Designing a nanobody against a DUF3630 family protein

The target is a DUF3630 family protein, or possibly one domain of it: MKNTNTVLIQKDNLCIEQCSCCDNIHLMYQSLLLKFTPESFADFEAALSKLDFENRAITFGDGTDKMLINTPQKEIQLCFTKKEFELLRQSLKEALLMLEVSHILYG

The starting binder is a nanobody of 116 residues: QVQLVESGGGLVRTGGSLRLSCAASGSISEIYLAKWYRQAPGLQREWIATIYIDGSTKYASSVEGRFTGSRENEETVYLYLNNLEPEDTAVYYCEVYNGDFSDYYWGQGTQVTVSS

Modelled complex:
């Protein structure tokens, strides 16, 4: 099968693609594959843009600071260091810009 | 299962005020953002407000200055409707995003009727 996905962002171990068949967006980061509609992707970026790592981070028993982000399954939370969170947030913002450029150029 | 319950609607005269609420039940631990929509008879659904986790808000131009969104707590948001006009008559819906990657939660809506 030919690859029909459009890569919006590729950094380190983070990749964001849009599926040409349904316009859904796939975020691949570390062990995670997260799937979004275009609307839910924009809302995810908007939500994370309003979070402040220093105010929300929890210090774990090993002394590391991590931010927890809820998922629809309450037993599962996403867990990020500051650097991981900042990379994620910036990558979401850049992917949205790429989606906006794509709509302007190709409709 | 998560359930959203909108409430606070009713019949009010022009110039009146109402407070709508949207409460999540079940296992939602935190509302990252909530959106308010309304749908008048025979019209398309209209986005009117978004309330973010940090308390910041956005409004449609049709309601800015008259409507105010706020958060009560991690599971409840409000929409204050002031200086209501007959054109505000609609069913008001709340949509909640709690980190869901592809699903949103909607209630059945709450009716607001503004009489002249």
């Amino acid at each position: 099968m030919k690859n029909t996905n459009t890569v919006l962002i590729q950094k380190d171990n983070l990749c964001i693609e849009q599926c040409s068949c349904c316009d859904n967006i796939h975020l691949m980061y570390q062990s995670l594959l997260l799937k979004f509609t275009p609307e839910s992707f924009a809302d995810f970026e908007a939500a994370l843009s309003k979070l402040d790592f220093e105010n929300r981070a929890i210090t774990f028993g090993d002394g590391t600071d991590k931010m927890l982000i809820n998922t629809p399954q309450k037993e599962i939370q996403l867990c990020f260091t500051k650097k991981e969170f900042e990379l994620l947030r910036q990558s979401l913002k850049e992917a949205l810009l790429m989606l906006e450029v794509s709509h302007i150029l190709y409709g | 299962q998560v359930q959203l319950v909108e409430s606070g609607g009713g019949l009010v005269r022009t110039g009146g005020s109402l407070r709508l609420s949207c409460a999540a039940s079940g296992s939602i631990s935190e509302i990252y953002l909530a959106k308010w929509y309304r749908q008048a008879p025979g019209l398309q659904r209209e986005w009117i407000a978004t309330i973010y986790i940090d308390g910041s808000t956005k409004y449609a131009s049709s309601v800015e200055g008259r409507f105010t969104g706020s958060r009560e707590n991690e599971e409840t948001v409000y929409l204050y409707l002031n200086n209501l006009e007959p054109e505000d008559t609609a069913v008001y819906y709340c949509e909640v995003y709690n980190g869901d990657f592809s699903d949103y939660y909607w209630g059945q809506g709450t009716q607001v009727t503004v009489s002249s």

The target site has a helical face that runs from acidic Glu39 and Asp43, past hydrophobic Phe44 and Ala47, to basic Lys50 and Arg56. Alongside lie Leu51 and a stretch of strand and loop from Ile69 to Lys74. Both chains are numbered sequentially, without an antibody scheme.

All structures and binding outcomes here are computer predictions, not laboratory measurements. Each variant is made from the best design so far, the incumbent, and compared with it.

What does Ile53→Phe/Asp100→Pro do? The binder's Ile53, in the CDR2 loop, rests on target Lys50 and Leu51, while Asp100 in CDR3 lies against target Pro72. The pair is expected to help, and becomes the incumbent. Phe53 keeps only the Leu51 contact, and Pro100 settles onto target Phe44 and Thr71 as the binder's Phe101 leaves target Phe36, Ser40 and Phe44. Proline plausibly suits this hydrophobic patch better than a charged aspartate, though either substitution could be responsible.

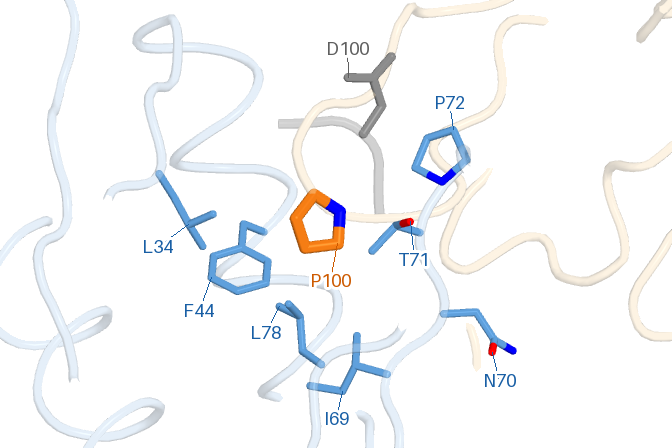
Asp100→Pro near target Phe44, Thr71 and Pro72, with the old side chain gray, the new one orange and target residues blue. Throughout, dashed lines are the polar contacts of just the one model drawn; the description keeps to bonds found in a majority of the models.

How does Asp54→Glu/Tyr97→Phe fare? Asp54 in CDR2 touches target Lys50, and Tyr97 in CDR3 covers target Asp43, Phe44 and Ala47. This variant is expected to hurt badly, and it has no reliably predicted position on the target. The length of the acid or the tyrosine hydroxyl may matter, but there are no new contacts to say which.

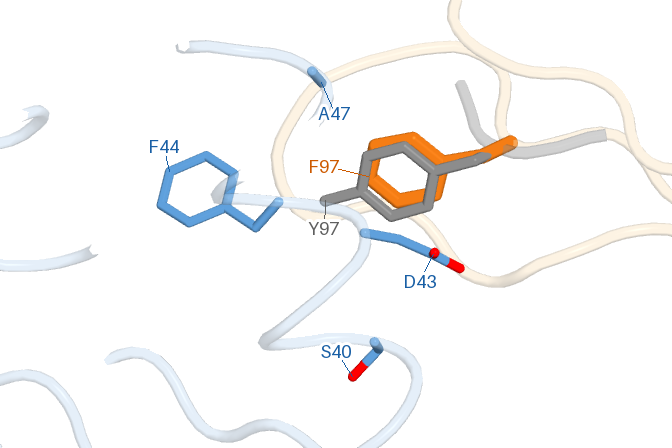
Tyr97→Phe overlaid on the incumbent's pose, beside target Asp43, Phe44 and Ala47.

What about Phe101→Thr/Ser102→Asn in CDR3? Phe101 sits against target Leu34 and Thr71, and Ser102 grazes target Pro72. Predicted binding suffers greatly, and no dependable complex emerges. Perhaps this incumbent needs the aromatic ring to hold its loop in place.

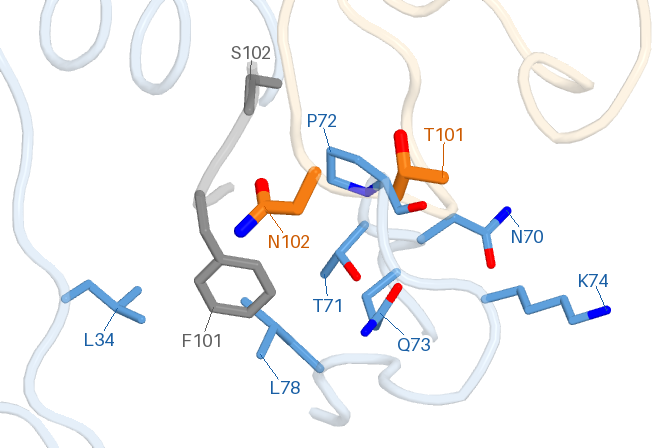
Phe101→Thr/Ser102→Asn overlaid on the incumbent's pose, near target Leu34, Thr71 and Pro72.

What follows from Glu30→Gln/Asp54→Gly/Asp103→Phe? Glu30 in CDR1 forms a salt bridge with target Arg56 and a hydrogen bond to target Asn70. Asp54 meets target Lys50, and Asp103 in CDR3 has no consistent partner. Together the substitutions are expected to hurt severely, leaving the binder's placement uncertain. Neutral glutamine cannot form the salt bridge, and removing acids near the basic end of the site is a likely cost.

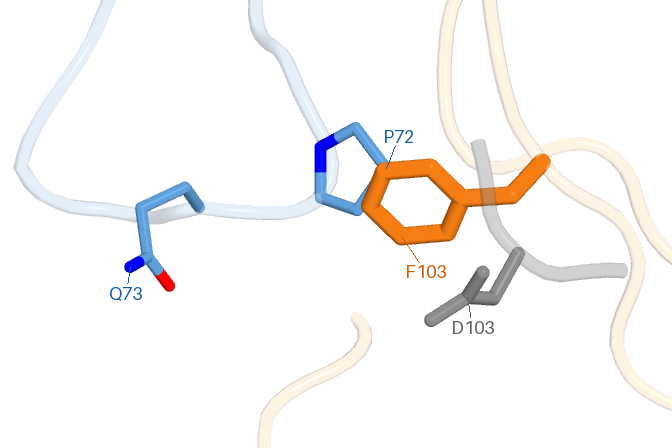
Asp103→Phe overlaid on the incumbent's pose, near target Pro72 and Gln73.

What happens with Tyr32→Phe/Phe53→Ile/Ser102→Asn? Tyr32 in CDR1 lies on target Ala47, Leu51 and Asn70, hydrogen bonding to Arg56 and the Asn70 backbone. Phe53 touches target Leu51, and Ser102 brushes target Pro72. This combination is expected to help, and all of it is carried forward.

Phe32 now nestles among target Phe44, Ala47 and Ile69, and the restored Ile53 covers target Ala47 and Leu51. Asn102 hydrogen bonds to target Ser40 and the Thr37 backbone. The binder's Ser29 gains a hydrogen bond to the backbone of target Thr71, although binder Lys35 loses its salt bridge to target Glu39. Shedding the hydroxyl may let the ring at 32 enter a more hydrophobic spot, but its contribution is not isolated.

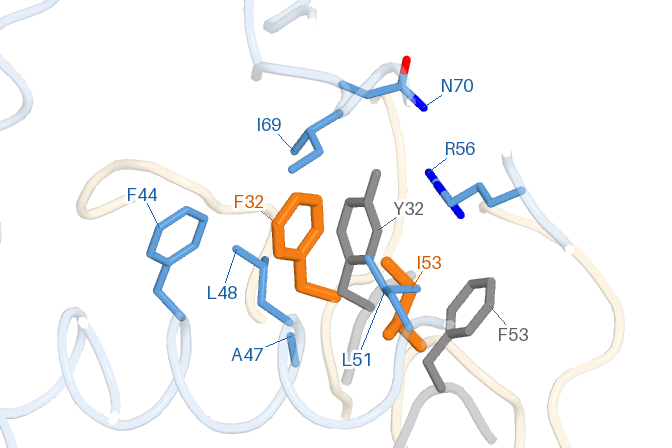
Tyr32→Phe/Phe53→Ile among target Phe44, Ala47, Leu51 and Ile69.

Where does Ile53→Met/Gly99→Tyr lead? Ile53 rests on target Ala47 and Leu51, while Gly99 in CDR3 skims target Asn70, Thr71 and Pro72. The expected harm is large, with no trustworthy binding arrangement. Glycine fits tight spaces and permits unusual backbone angles, so tyrosine may crowd or reshape the loop.

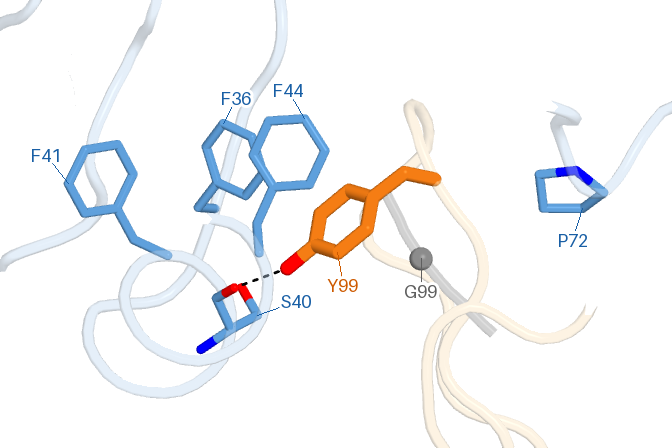
Gly99→Tyr with target Phe36, Ser40, Phe44 and Pro72.

And Ile53→Thr/Gly99→Asp, at the same positions? The old contacts are again with target Ala47 and Leu51 and, lightly, Asn70 to Pro72. This pair is also expected to hurt greatly, and the binder cannot be placed with confidence. Threonine brings a hydroxyl to a nonpolar contact, though losing glycine could explain both variants.

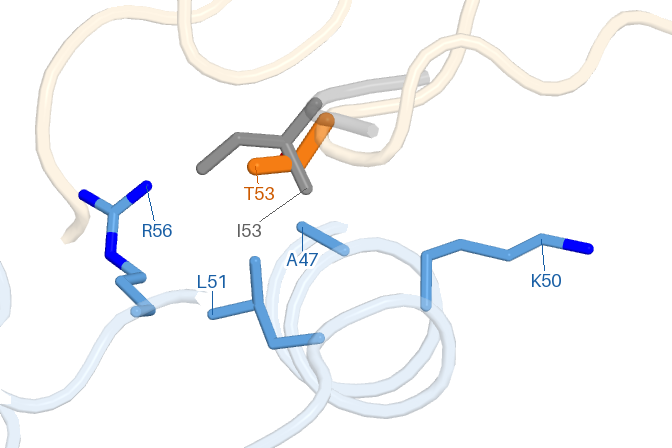
Ile53→Thr overlaid on the incumbent's pose, beside target Ala47, Lys50 and Leu51.

How does CDR3 respond to Tyr97→Leu/Asn98→Leu/Pro100→Phe? Tyr97 lies across target Ser40, Asp43 and Phe44 and hydrogen bonds to the Ser40 backbone. Asn98 grazes target Pro72, and Pro100 meets target Phe44 and Thr71. Predicted binding falls sharply. Phe100 reaches target Phe44, Ile69 and Leu78, but neither leucine finds a steady partner, and the binder's Ser29 and Glu30 lose their hydrogen bonds. The new hydrophobic contacts apparently cannot repay those losses.

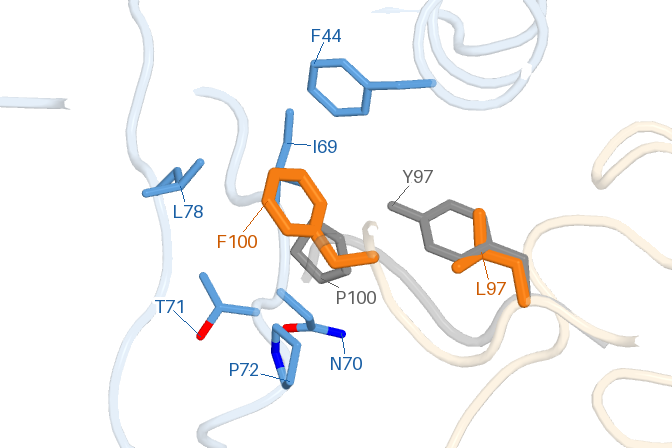
Tyr97→Leu/Pro100→Phe near target Phe44, Ile69 and Leu78, with the incumbent overlaid on the new pose.

What is the effect of Ser27→Thr/Phe32→Leu in CDR1? Ser27 just reaches target Lys74, and Phe32 sits among target Phe44, Ala47 and Ile69. The variant is expected to hurt. Thr27 only brushes target Pro72 and Lys74, while Leu32 makes faint contact with target Phe44 and Ala47 and misses Ile69. Leucine probably fills this space less well than a ring.

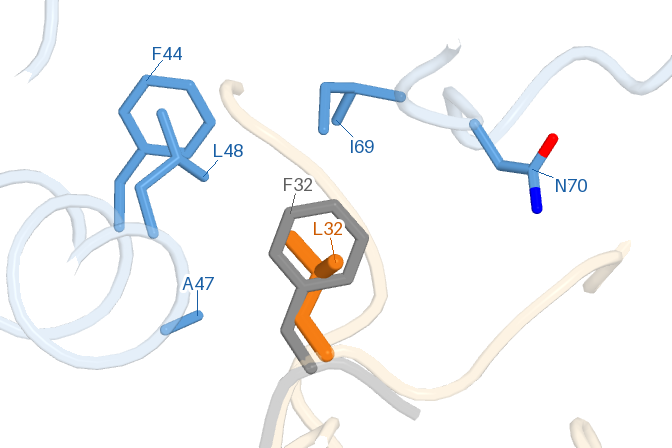
Phe32→Leu beside target Phe44, Ala47 and Ile69.

What comes of Lys35→Arg/Phe101→Thr? The binder's Lys35, in CDR1, forms a salt bridge with target Asp43, and Phe101 leans on target Leu34, Thr71 and Pro72. These substitutions are expected to help, giving a new incumbent. Arg35 keeps the salt bridge and Thr101 only grazes target Ser40, so the contacts do not readily explain the gain. Arginine's broad charged group may pair better with the aspartate. Thr101 and Asn102, predicted to be so harmful together earlier, are now both present, which suggests that their effect depends on the surrounding residues.

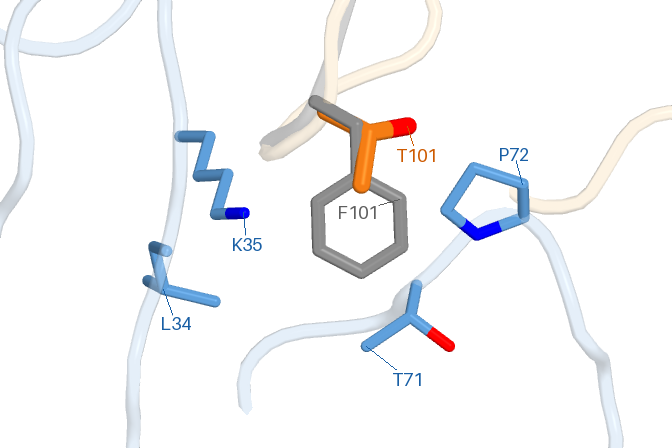
Phe101→Thr near target Leu34, Thr71 and Pro72.

How about Ser29→Glu/Gly99→Leu/Asn102→Thr? Ser29 in CDR1 hydrogen bonds to the backbone of target Thr71, Gly99 skims target Asn70 to Pro72, and Asn102 now rests on target Ser40. The set is expected to hurt a great deal. Glu29 moves to target Lys74, and Thr102 to target Lys35 and Phe36. Leu99 occupies target Phe44 and Ile69, while the binder's Phe32 and Pro100 both lose Phe44. A side chain at 99 may therefore compete with residues already well placed.

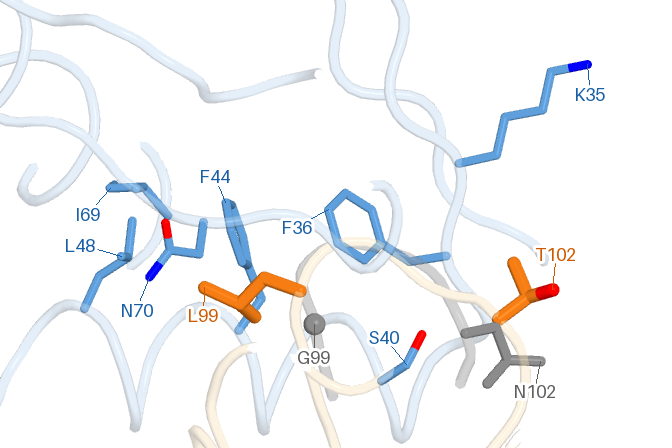
Gly99→Leu/Asn102→Thr with target Lys35, Phe36, Phe44 and Ile69.

What does Phe32→Leu/Tyr52→Asp bring? Phe32 contacts target Phe44, Ala47 and Ile69, and Tyr52 in CDR2 lies along target Lys50. It is expected to hurt heavily. The binder adopts a different pose, in which neither new residue holds a steady contact. Aspartate might have paired with the lysine, but removing both rings seems to take away packing that the old pose needs.

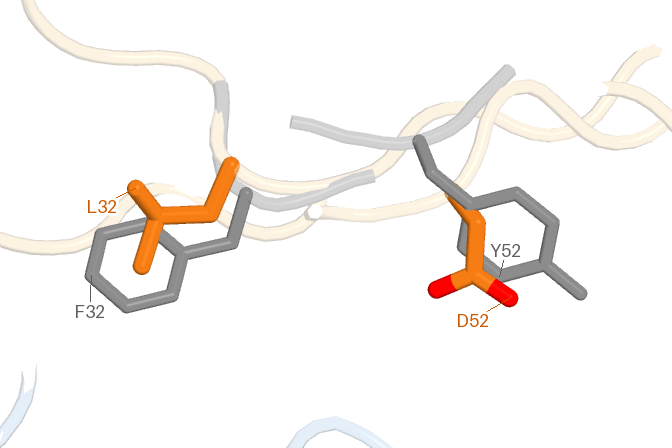
Phe32→Leu/Tyr52→Asp, with the incumbent overlaid on the variant's pose.

What if the substitutions are Leu33→Tyr/Asp54→Pro/Asn102→Ile? The old residues, one from each CDR, touch target Asp43, Lys50 and Ser40 respectively. The predicted damage is severe, and no convincing pose is found. Extra bulk at 33, a constrained backbone at 54 or lost polarity at 102 could each contribute.

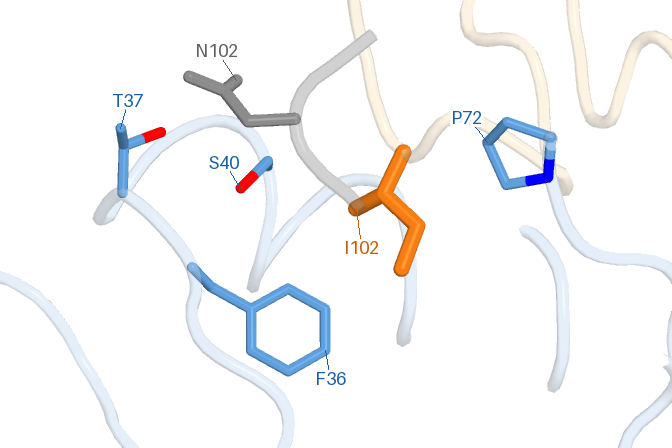
Asn102→Ile overlaid on the incumbent's pose, near target Thr37 and Ser40.

How does Ser27→Tyr/Tyr97→Val compare? Ser27 lightly touches target Lys74, and Tyr97 presses against target Asp43 and Phe44. This pair is expected to hurt substantially. Tyr27 gains contacts with target Pro72 and Lys74 and a hydrogen bond to the Thr71 backbone, but Val97 scarcely reaches target Asp43. Added contact at the rim seems a poor trade for an aromatic ring at the centre.

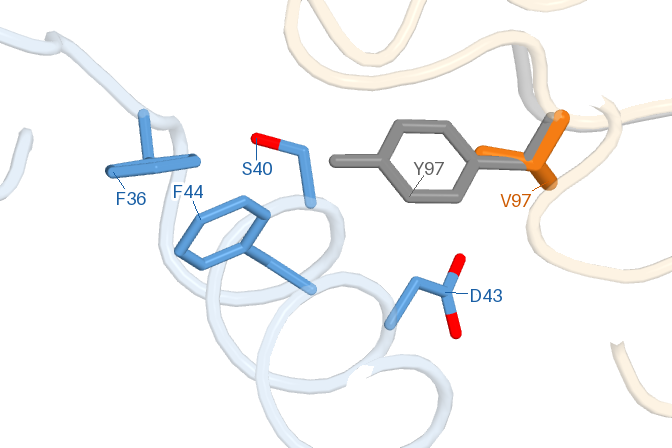
Tyr97→Val beside target Ser40, Asp43 and Phe44.

What results from Ser29→Pro/Leu33→Phe/Asp103→Gln? Ser29 bonds to the backbone of target Thr71, Leu33 meets target Asp43, and Asp103 now lies against target Pro72. Binding is expected to suffer badly. Phe33 touches target Asp43 and Ala47, and Gln103 keeps the Pro72 contact, but Pro29 has no steady partner. The pose shifts, and the binder's Glu30, Phe32 and Ile53 lose target Asn70, Phe44 and Ala47 respectively. Either the missing hydrogen bond or the larger residue at 33 could drive that shift.

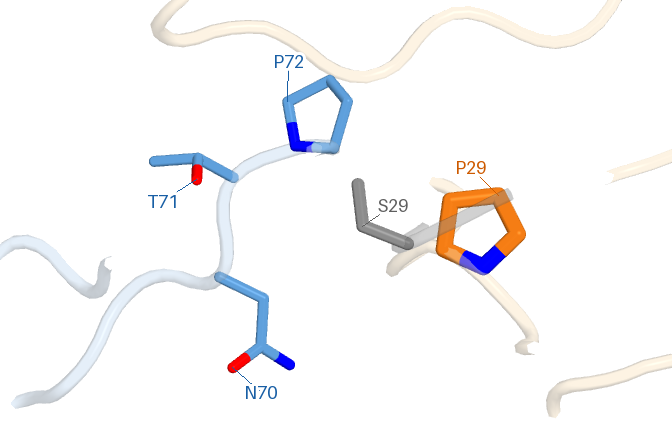
Ser29→Pro near target Asn70, Thr71 and Pro72.

What does Glu30→Gly/Asn102→Gly change? Glu30 pairs with target Arg56 and hydrogen bonds to target Asn70, while Asn102 rests on target Ser40. The variant is expected to hurt greatly. Gly30 makes no lasting contact and Gly102 hardly reaches Ser40, although the binder's Ser29 and Asn98 pick up target Lys74 and Pro72. Losing the salt bridge is a plausible cause, consistent with the earlier glutamine variant, and the glycines may also loosen the loops.

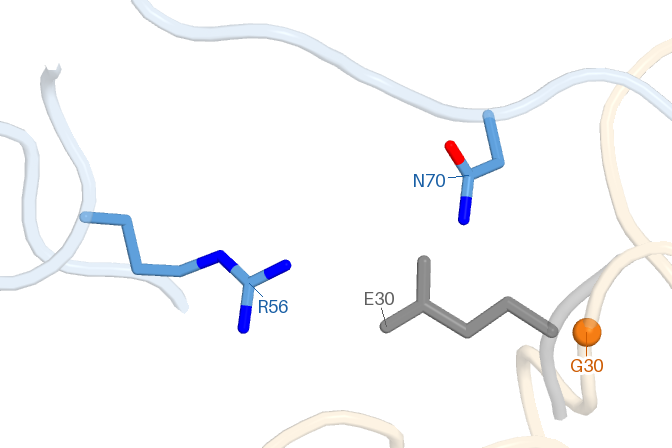
Glu30→Gly beside target Arg56 and Asn70.

The best design overall carries Tyr32→Phe/Lys35→Arg/Asp100→Pro/Phe101→Thr/Ser102→Asn, with position 53 back at isoleucine. It is predicted to be far better than the starting binder, and its interface is modelled with confidence.

Its sequence is: QVQLVESGGGLVRTGGSLRLSCAASGSISEIFLARWYRQAPGLQREWIATIYIDGSTKYASSVEGRFTGSRENEETVYLYLNNLEPEDTAVYYCEVYNGPTNDYYWGQGTQVTVSS

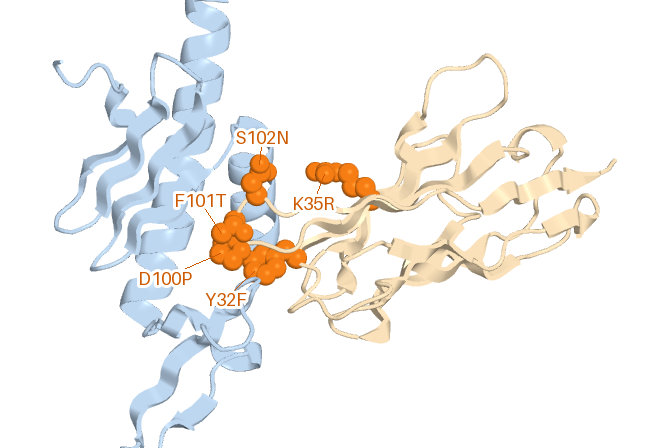
The final complex, with the target pale blue, the binder pale orange and the side chains that differ from the start as orange spheres.

What, then, does this target want? Every variant combines substitutions, so lessons about single positions are inferences. The predictions favor close hydrophobic cover of target Phe44, Ala47, Leu51 and Ile69, supplied by the binder's aromatic Phe32 and Tyr97, compact Pro100 and aliphatic Ile53. Around that core they favor matched charges, with an acid at binder position 30 for target Arg56 and a base at 35 for target Asp43. The best design also keeps hydrogen bonds from Ser29 to target Thr71 and from Tyr104 to target Asp43, with Tyr52 and Asp54 against target Lys50 and Asn102 against target Ser40.

The predictions disfavor variants that give binder position 99 a side chain, swap the ring at 32 or 97 for an aliphatic group, put a ring at 33, or replace Ser29, Glu30 or Asp54. They also disfavor gaining new contacts at the expense of the existing packing around target Phe44.